# Side-chain changes in a nanobody designed against TusA

The target was the sulfurtransferase TusA from *Variovorax*.

Target sequence: MSDPHAAFLPARPAPTADGVDDSHGPALRIDTRGMHCPQPMLRLRKAIARSAPGRLLVLAVDDPVAFESLADALPALPVQLLGSQRDGACRIYTLLRR

Starting nanobody, numbered sequentially along its chain: QVQLVESGGGLVQAGGSLRLSCAASGFTSSIGLRGWYRQAPGKQRELVAAIVNRDTTLYADFVEGRFTISRGNAKNTVYLQMNSLSVEDTAVYYCATVRRIASFDVPLYWGQGTQVTVSS

The predicted pose of the binder on its target:
């Protein structure tokens, strides 16, 4: 089944070994599934440092300890939360780099 | 099927103004972001202005108060009023939208772009 909004997305390479997708365009994927605190936060901060304002960041986290620490930390980071969703044991955060 | 159509681009003298419009169709759920990005030759696409979470506006630093993003009366239209234009604003301007995320794939939608050319 094709997703029409996926047809508008630019082609991108596979994520890097540290779970950061460094492809061109405004979207950057940060996959921290299987990682434990503090790794999800460290990976997010690294991706923020590499991102220009306006870049979308999509963070996947499946460590329950990280859910609360992310909620507490996000207001202090240069990002705007656009939404979060549950996908099984995983949470997916969509962020706009400010 | 989400479609975004930009209009209002063109050639303008430095110091002049343009108003860009973006009409969106095909949306069936809530929208997290409506905005404008631009891309000059040889440069990366960069944020100009966005409305996020219904009522929060964000502007790139280079806008320096010269541009204003706004909604139309219909919720599916967004405008970018651009004043005090300079040659450095020359670029293709893209309307962009992000729907609420259901998966790790980002549902980011772009229009075809509208050329803005500022002559000195």
């Amino acid at each position: 089944m094709s997703d029409p909004h996926a047809a508008f997305l630019p082609a991108r390479p596979a994520p890097t070994a540290d779970g950061v997708d460094d492809s061109h365009g405004p979207a950057l994927r940060i996959d921290t599934r299987g990682m434990h605190c503090p790794q999800p936060m460290l990976r997010l901060r690294k991706a923020i440092a590499r991102s220009a304002p306006g870049r979308l960041l999509v963070l996947a986290v499946d460590d329950p300890v990280a859910f609360e620490s992310l909620a507490d930390a996000l207001p202090a980071l240069p990002v705007q939360l656009l939404g979060s969703q549950r996908d099984g044991a995983c949470r997916i955060y969509t962020l706009l780099r400010r | 099927q989400v479609q975004l159509v930009e209009s209002g681009g063109g050639l303008v003298q430095a110091g002049g103004s343009l108003r860009l419009s973006c009409a969106a169709s095909g949306f069936t759920s809530s929208i997290g972001l409506r905005g404008w990005y631009r891309q000059a030759p040889g440069k990366q696409r960069e944020l100009v202005a966005a409305i996020v979470n219904r009522d929060t506006t964000l502007y790139a630093d280079f806008v320096e108060g010269r541009f204003t993003i706004s909604r139309g009366n219909a919720k599916n239209t967004v405008y970018l009023q651009m004043n005090s234009l300079s040659v450095e604003d020359t670029a293709v301007y893209y309307c962009a939208t992000v729907r609420r995320i259901a998966s790790f794939d980002v549902p980011l939608y772009w229009g075809q772009g509208t050329q803005v050319t500022v002559s000195s």

All structures and effects on binding were computed, and none was measured.

## 1. L33Y + F104W

In the starting binder, Leu33 of CDR1 lay against target Leu82 and Leu96. Phe104 of CDR3 covered target Arg29, Asp31, Val58, Ala60 and Ile92, with a backbone hydrogen bond to Arg29. The predicted effect of L33Y + F104W was neutral, and the parent sequence was retained. Tyr33 kept both leucines, while Trp104 added target Leu9, Pro10 and Ile30 but lost the hydrogen bond, possibly an even trade.

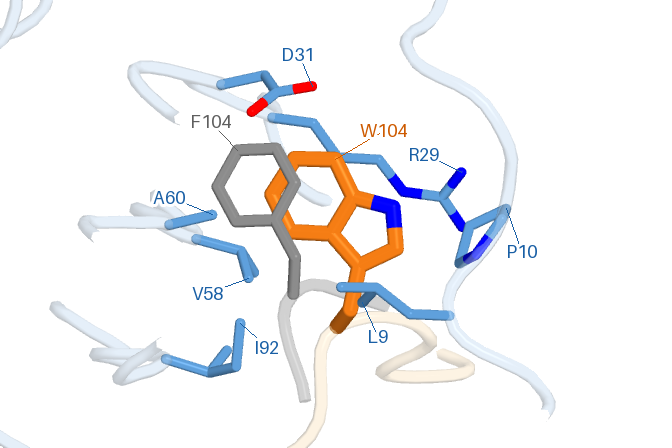
F104W near target Arg29, Val58 and Ile92, with the old side chain gray, the new one orange and target residues blue. Dashes in these pictures mark polar contacts in a single prediction; the text goes by what most predictions agree on, which may be fewer bonds.

## 2. L33F + S103P

Binder Leu33 contacted target Leu82 and Leu96, whereas Ser103 only grazed target Ile92. Relative to the parent sequence, L33F + S103P made a better predicted binder and was carried forward. Phe33 kept the same partners, Pro103 lightly met target Val58, Gln85, Asp87 and Ile92, and binder Ile31 reached target Leu82. Fuller hydrophobic packing or a stiffer CDR3 may have helped.

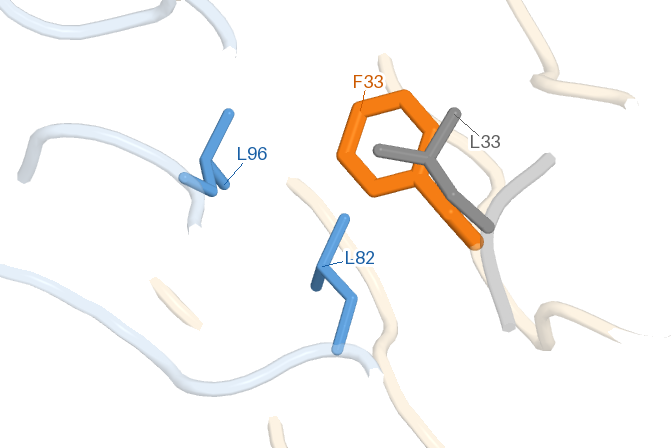
L33F beside target Leu82 and Leu96.

## 3. R99Q + P107R

Neither Arg99 nor Pro107 of CDR3 had a lasting target contact. R99Q + P107R yielded a binder expected to grip more firmly, which became the parent sequence. Gln99 remained unengaged, but Arg107 met target loop residues His24 and Pro26. Binder Val106 and Leu108 formed backbone hydrogen bonds with target Ala27 and Gly25, respectively, suggesting that removing proline freed CDR3 to pair with the target backbone.

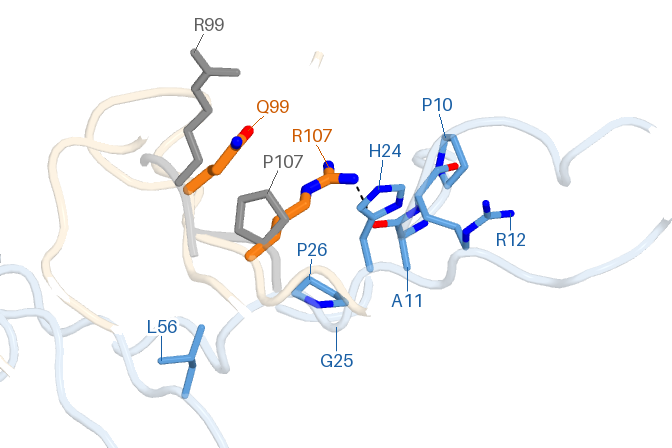
P107R and R99Q, with target His24, Gly25 and Pro26 and the old binder superposed on the new pose.

## 4. F104N + R107V

Binder Phe104 rested on target Arg29, Asp31, Val58 and Ala60, and Arg107 on target His24 and Pro26. For F104N + R107V the prediction was far worse binding, and both changes were discarded. The nanobody adopted a different pose, with Asn104 skimming target Pro53 and Val107 target Arg98. Losing the aromatic ring plausibly removed an anchor on the target's strands.

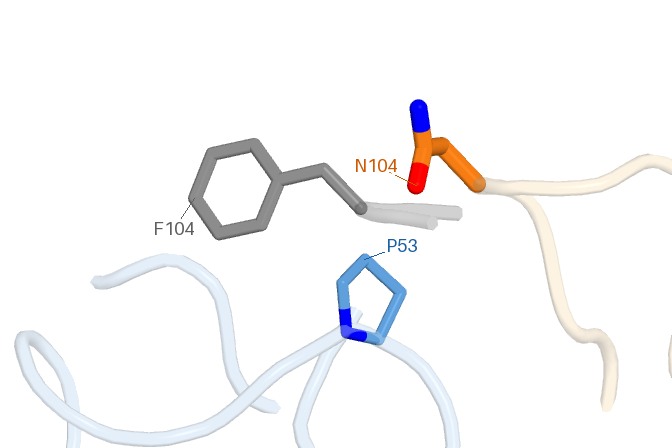
F104N near target Pro53, with the old binder overlaid on the new pose.

## 5. L58Y + R107S

Leu58 of the binder's CDR2 contacted target Gln80, while Arg107 lay on target His24 and Pro26. L58Y + R107S was computed to be about level with the parent sequence, which was kept. Tyr58 moved to target Arg98, and Ser107 touched the target only lightly. A new hydrogen bond from binder Trp110 to the backbone of target Asp22 may have offset the lost packing.

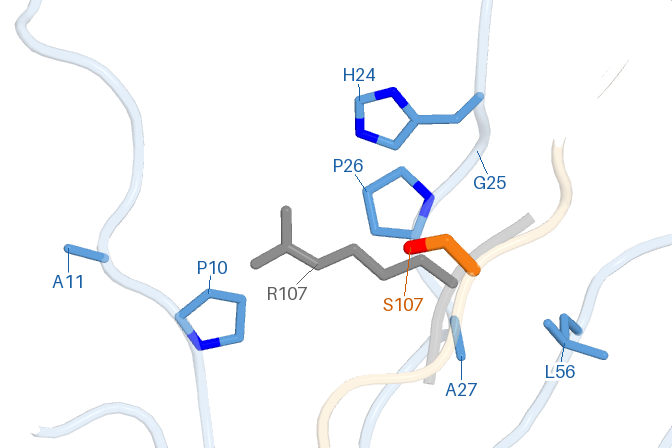
R107S beside target His24, Gly25, Pro26 and Ala27.

## 6. P103G + F104I

Binder Pro103 brushed target Gln85, Asp87 and Ile92, next to Phe104 on its Arg29–Val58 patch of the target. Modelled binding after P103G + F104I was weaker, and the variant was dropped. Ile104 contacted target Arg29, Val58 and Ile92 but not Asp31 or Ala60, and binder Leu108 left target Leu56. Reduced coverage and glycine's flexibility could both have contributed.

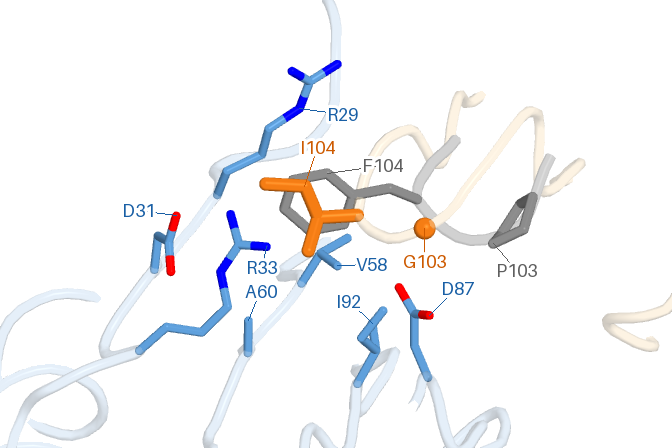
F104I and P103G among target Arg29, Val58, Asp87 and Ile92.

## 7. V52P + L58Y

In CDR2, Val52 sat against target Gln80 and Leu82, and Leu58 against Gln80. The computed effect of V52P + L58Y was unfavorable, so the parent sequence stood. Pro52 kept valine's partners and Tyr58 again met target Arg98, so the contacts explained little. Because L58Y had been tolerated in variant 5, backbone strain from proline was a possible cause.

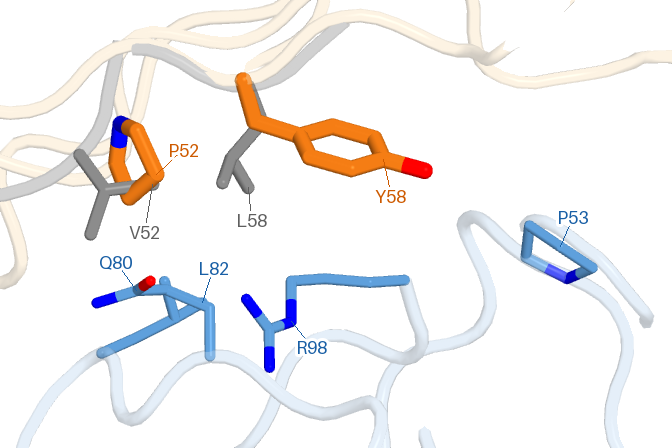
V52P and L58Y near target Gln80, Leu82 and Arg98, with the old binder superposed on the new pose.

## 8. N53Y + Y109S

Asn53 of CDR2 grazed target Leu81 and Leu82, and Tyr109 of CDR3 leaned on target His24. N53Y + Y109S made an approximately equivalent predicted binder and was not adopted. Neither new residue engaged the target consistently, suggesting that both positions were peripheral in this pose.

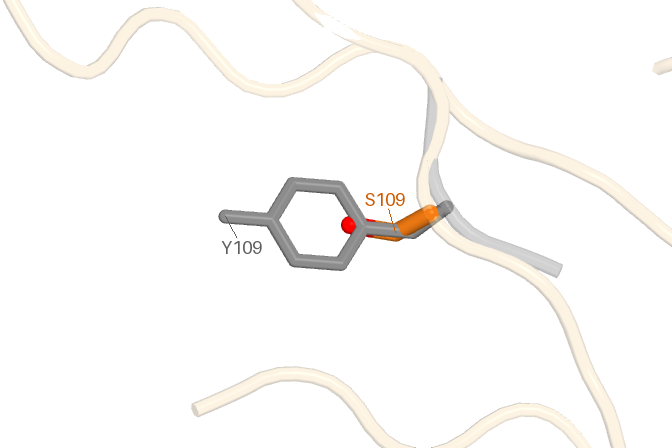
Y109S, with the old binder overlaid on the new pose and no target residue near enough to draw.

## 9. L58Y + F104N

Binder Leu58 touched target Gln80, and Phe104 spanned target Arg29, Asp31, Val58 and Ala60. L58Y + F104N yielded a far looser modelled grip and was set aside. Tyr58 met target Arg98, while Asn104 made only glancing contacts with target Phe8, Arg29, Val58 and Ile92. Together with variant 4, this suggested that a small polar amide could not replace the ring on this partly hydrophobic surface.

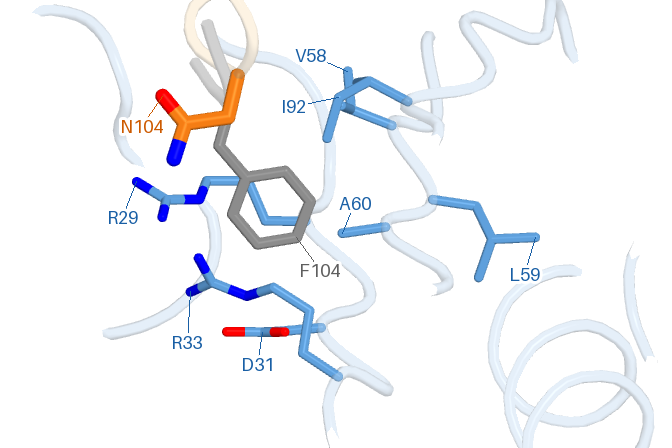
F104N with target Arg29, Asp31, Val58 and Ala60.

## 10. R100N + F104T

Arg100 of CDR3 hydrogen-bonded to target Gln85 and Thr94, while Phe104 occupied its usual patch. R100N + F104T was predicted to bind worse and was not retained. Asn100 lost both bonds, probably for lack of reach. Thr104 contacted target Phe8, Val58 and Ile92 and bonded through its backbone to Arg29, which apparently did not compensate.

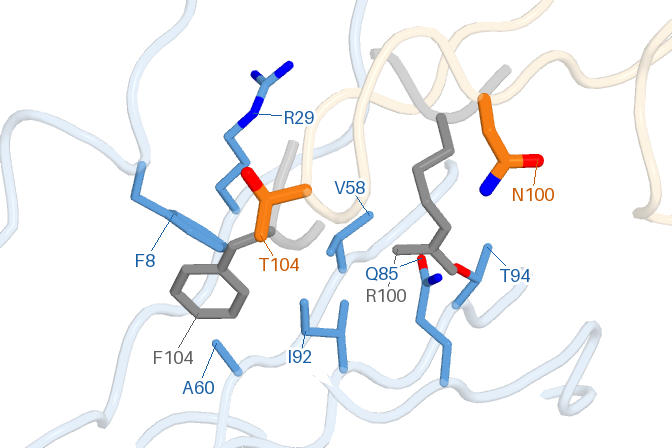
F104T and R100N among target Arg29, Val58, Gln85 and Thr94.

## 11. P103H + V106L

Binder Pro103 skirted target Gln85, Asp87 and Ile92, while Val106 contacted target Val58 and paired with the Ala27 backbone. Expected binding after P103H + V106L was weaker, leaving the parent sequence in place. His103 hydrogen-bonded to target Asp87 and Leu106 added target Thr94, but binder Leu108 lost its backbone bond to target Gly25. The bulkier residues may have displaced the loop despite gaining contacts.

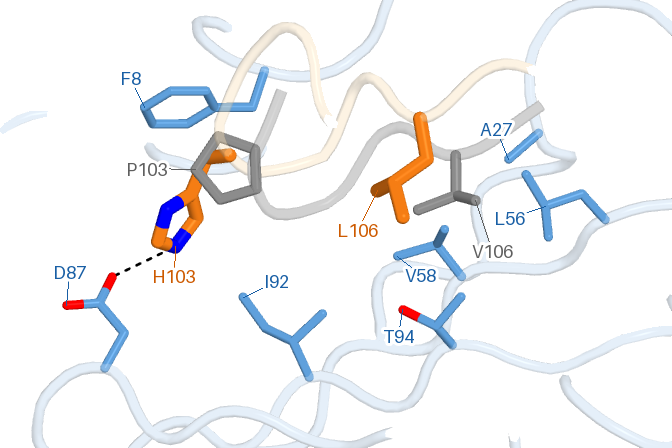
V106L and P103H with target Ala27, Val58, Asp87 and Thr94.

## 12. N53R + L108M

Binder Asn53 lay at the edge of target Leu81 and Leu82, while Leu108 contacted target Leu56 and bonded to the Gly25 backbone. In the prediction, N53R + L108M was hard to distinguish from the parent sequence, which was kept. Arg53 remained marginal. Met108 lost the backbone bond but preserved the hydrophobic contact with Leu56, which perhaps sufficed.

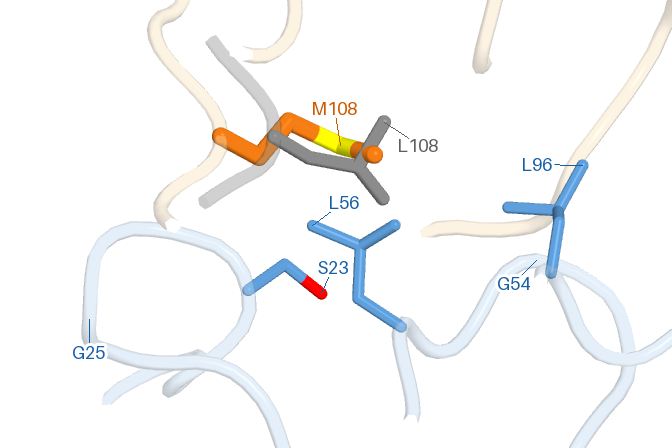
L108M beside target Gly25 and Leu56.

## 13. V106I + L108Q

Binder Val106 and Leu108 rested on target Val58 and Leu56, with backbone bonds to Ala27 and Gly25. Computed binding after V106I + L108Q was about the same, and neither change was kept. Both bonds disappeared, but Gln108 met target Pro26 and hydrogen-bonded to the Ala27 backbone. Binder Phe33 moved from target Leu82 and Leu96 to Pro26 and Leu56, apparently a comparable arrangement.

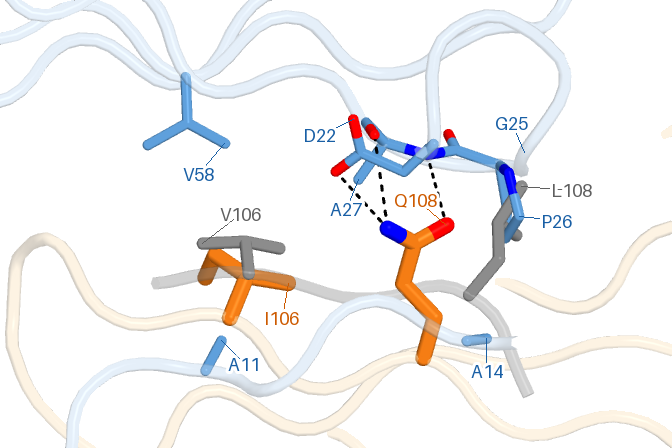
L108Q and V106I near target Pro26, Ala27 and Val58, with the old binder superposed on the new pose.

## 14. A50V + L108D

Ala50 of CDR2 had no stable partner, whereas binder Leu108 engaged target Leu56 and Gly25. The predicted effect of A50V + L108D was favorable, and this variant became the parent sequence. Val50 reached target Gly54, and Asp108 lay against target Pro26 without a salt bridge. Binder Ile31 and Phe33 moved onto target Leu56. Since CDR1 had moved similarly in variant 13 without benefit, valine's added packing may have mattered, although neither change was tested alone.

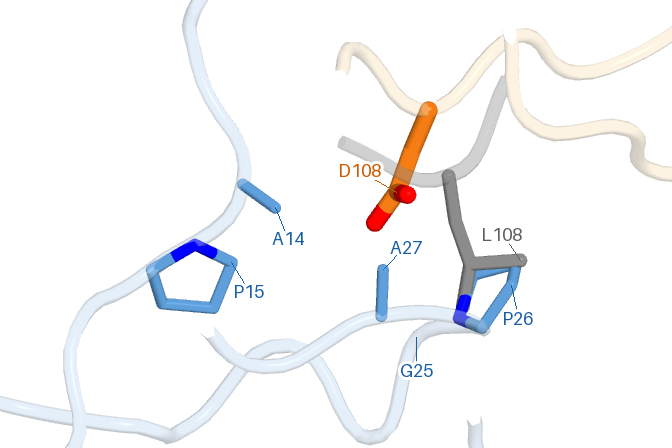
L108D near target Gly25, Pro26 and Ala27, with the old binder overlaid on the new pose.

## 15. L58H + P103G

Binder Leu58 now sat on target Leu96, and Pro103 on target Gln85 and Asp87. Relative to the parent sequence, L58H + P103G made a far poorer predicted binder and was rejected. In a different pose, His58 contacted target Leu82 and Leu96, while Gly103 held nothing. As in variant 6, glycine may have loosened CDR3, though the more polar histidine could also have contributed.

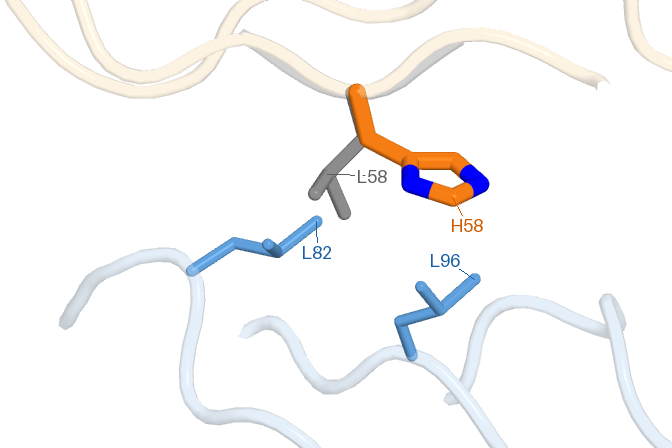
L58H beside target Leu82 and Leu96, with the old binder superposed on the new pose.

## 16. R107Y + D108M

Binder Arg107 lay along target Arg12 and Pro13, and Asp108 against target Pro26. R107Y + D108M yielded a binder expected to grip far less firmly, and the parent sequence remained. Tyr107 took over Pro26, Met108 occupied target Leu56, and binder Phe33 returned to target Leu82 and Leu96. Methionine, tolerated in variant 12, may here have competed with CDR1 for Leu56 and undone the newer pose.

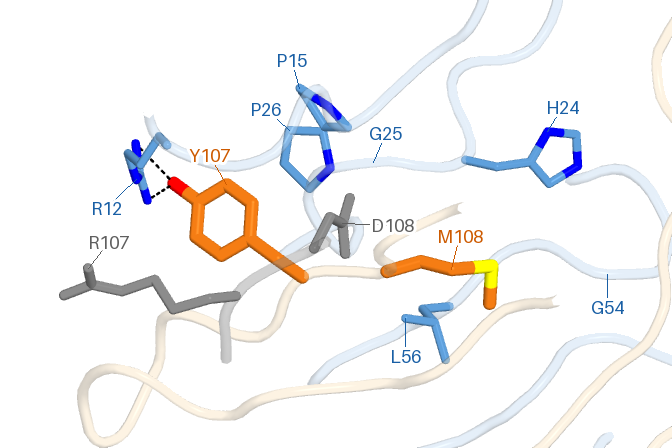
R107Y and D108M among target Arg12, Pro26 and Leu56.

## What the predictions favored

Variant 14 was the best design, with far better predicted binding than the start and a confidently modelled interface. It carried L33F + A50V + R99Q + S103P + P107R + L108D.

Final sequence: QVQLVESGGGLVQAGGSLRLSCAASGFTSSIGFRGWYRQAPGKQRELVAVIVNRDTTLYADFVEGRFTISRGNAKNTVYLQMNSLSVEDTAVYYCATVQRIAPFDVRDYWGQGTQVTVSS

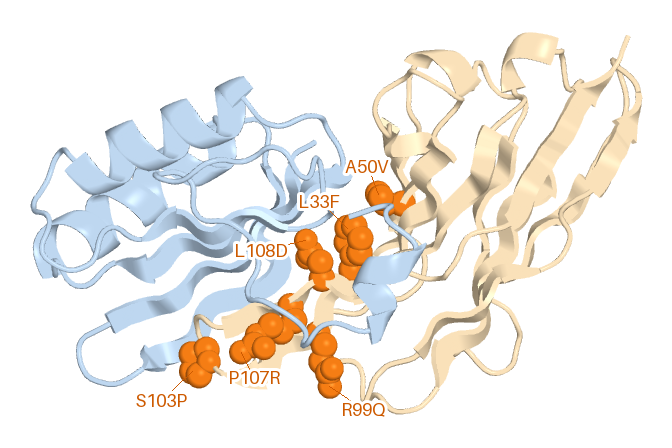
The final complex, with the target pale blue, the binder pale orange and side chains differing from the start as orange spheres.

The predictions most consistently favored a large aromatic residue at binder position 104, over target Arg29, Val58 and Ala60. Around it, they favored rigid Pro103, compact Val106 and the long hydrogen-bond donor Arg100. In the final pose, the binder's hydrophobic Ile31 and Phe33 covered target Leu56, Val50 met target Gly54, and Val52 and Leu58 shared target Leu96. Binder Arg107 and Asp108 lay against the target's N-terminal loops, while position 53 appeared permissive.

The predictions disfavored variants with smaller, nonaromatic residues at binder position 104, glycine or histidine at 103, proline at 52 or, in the final pose, tyrosine at 107 with methionine at 108. Because every variant paired two changes, preferences at individual positions remained inferences.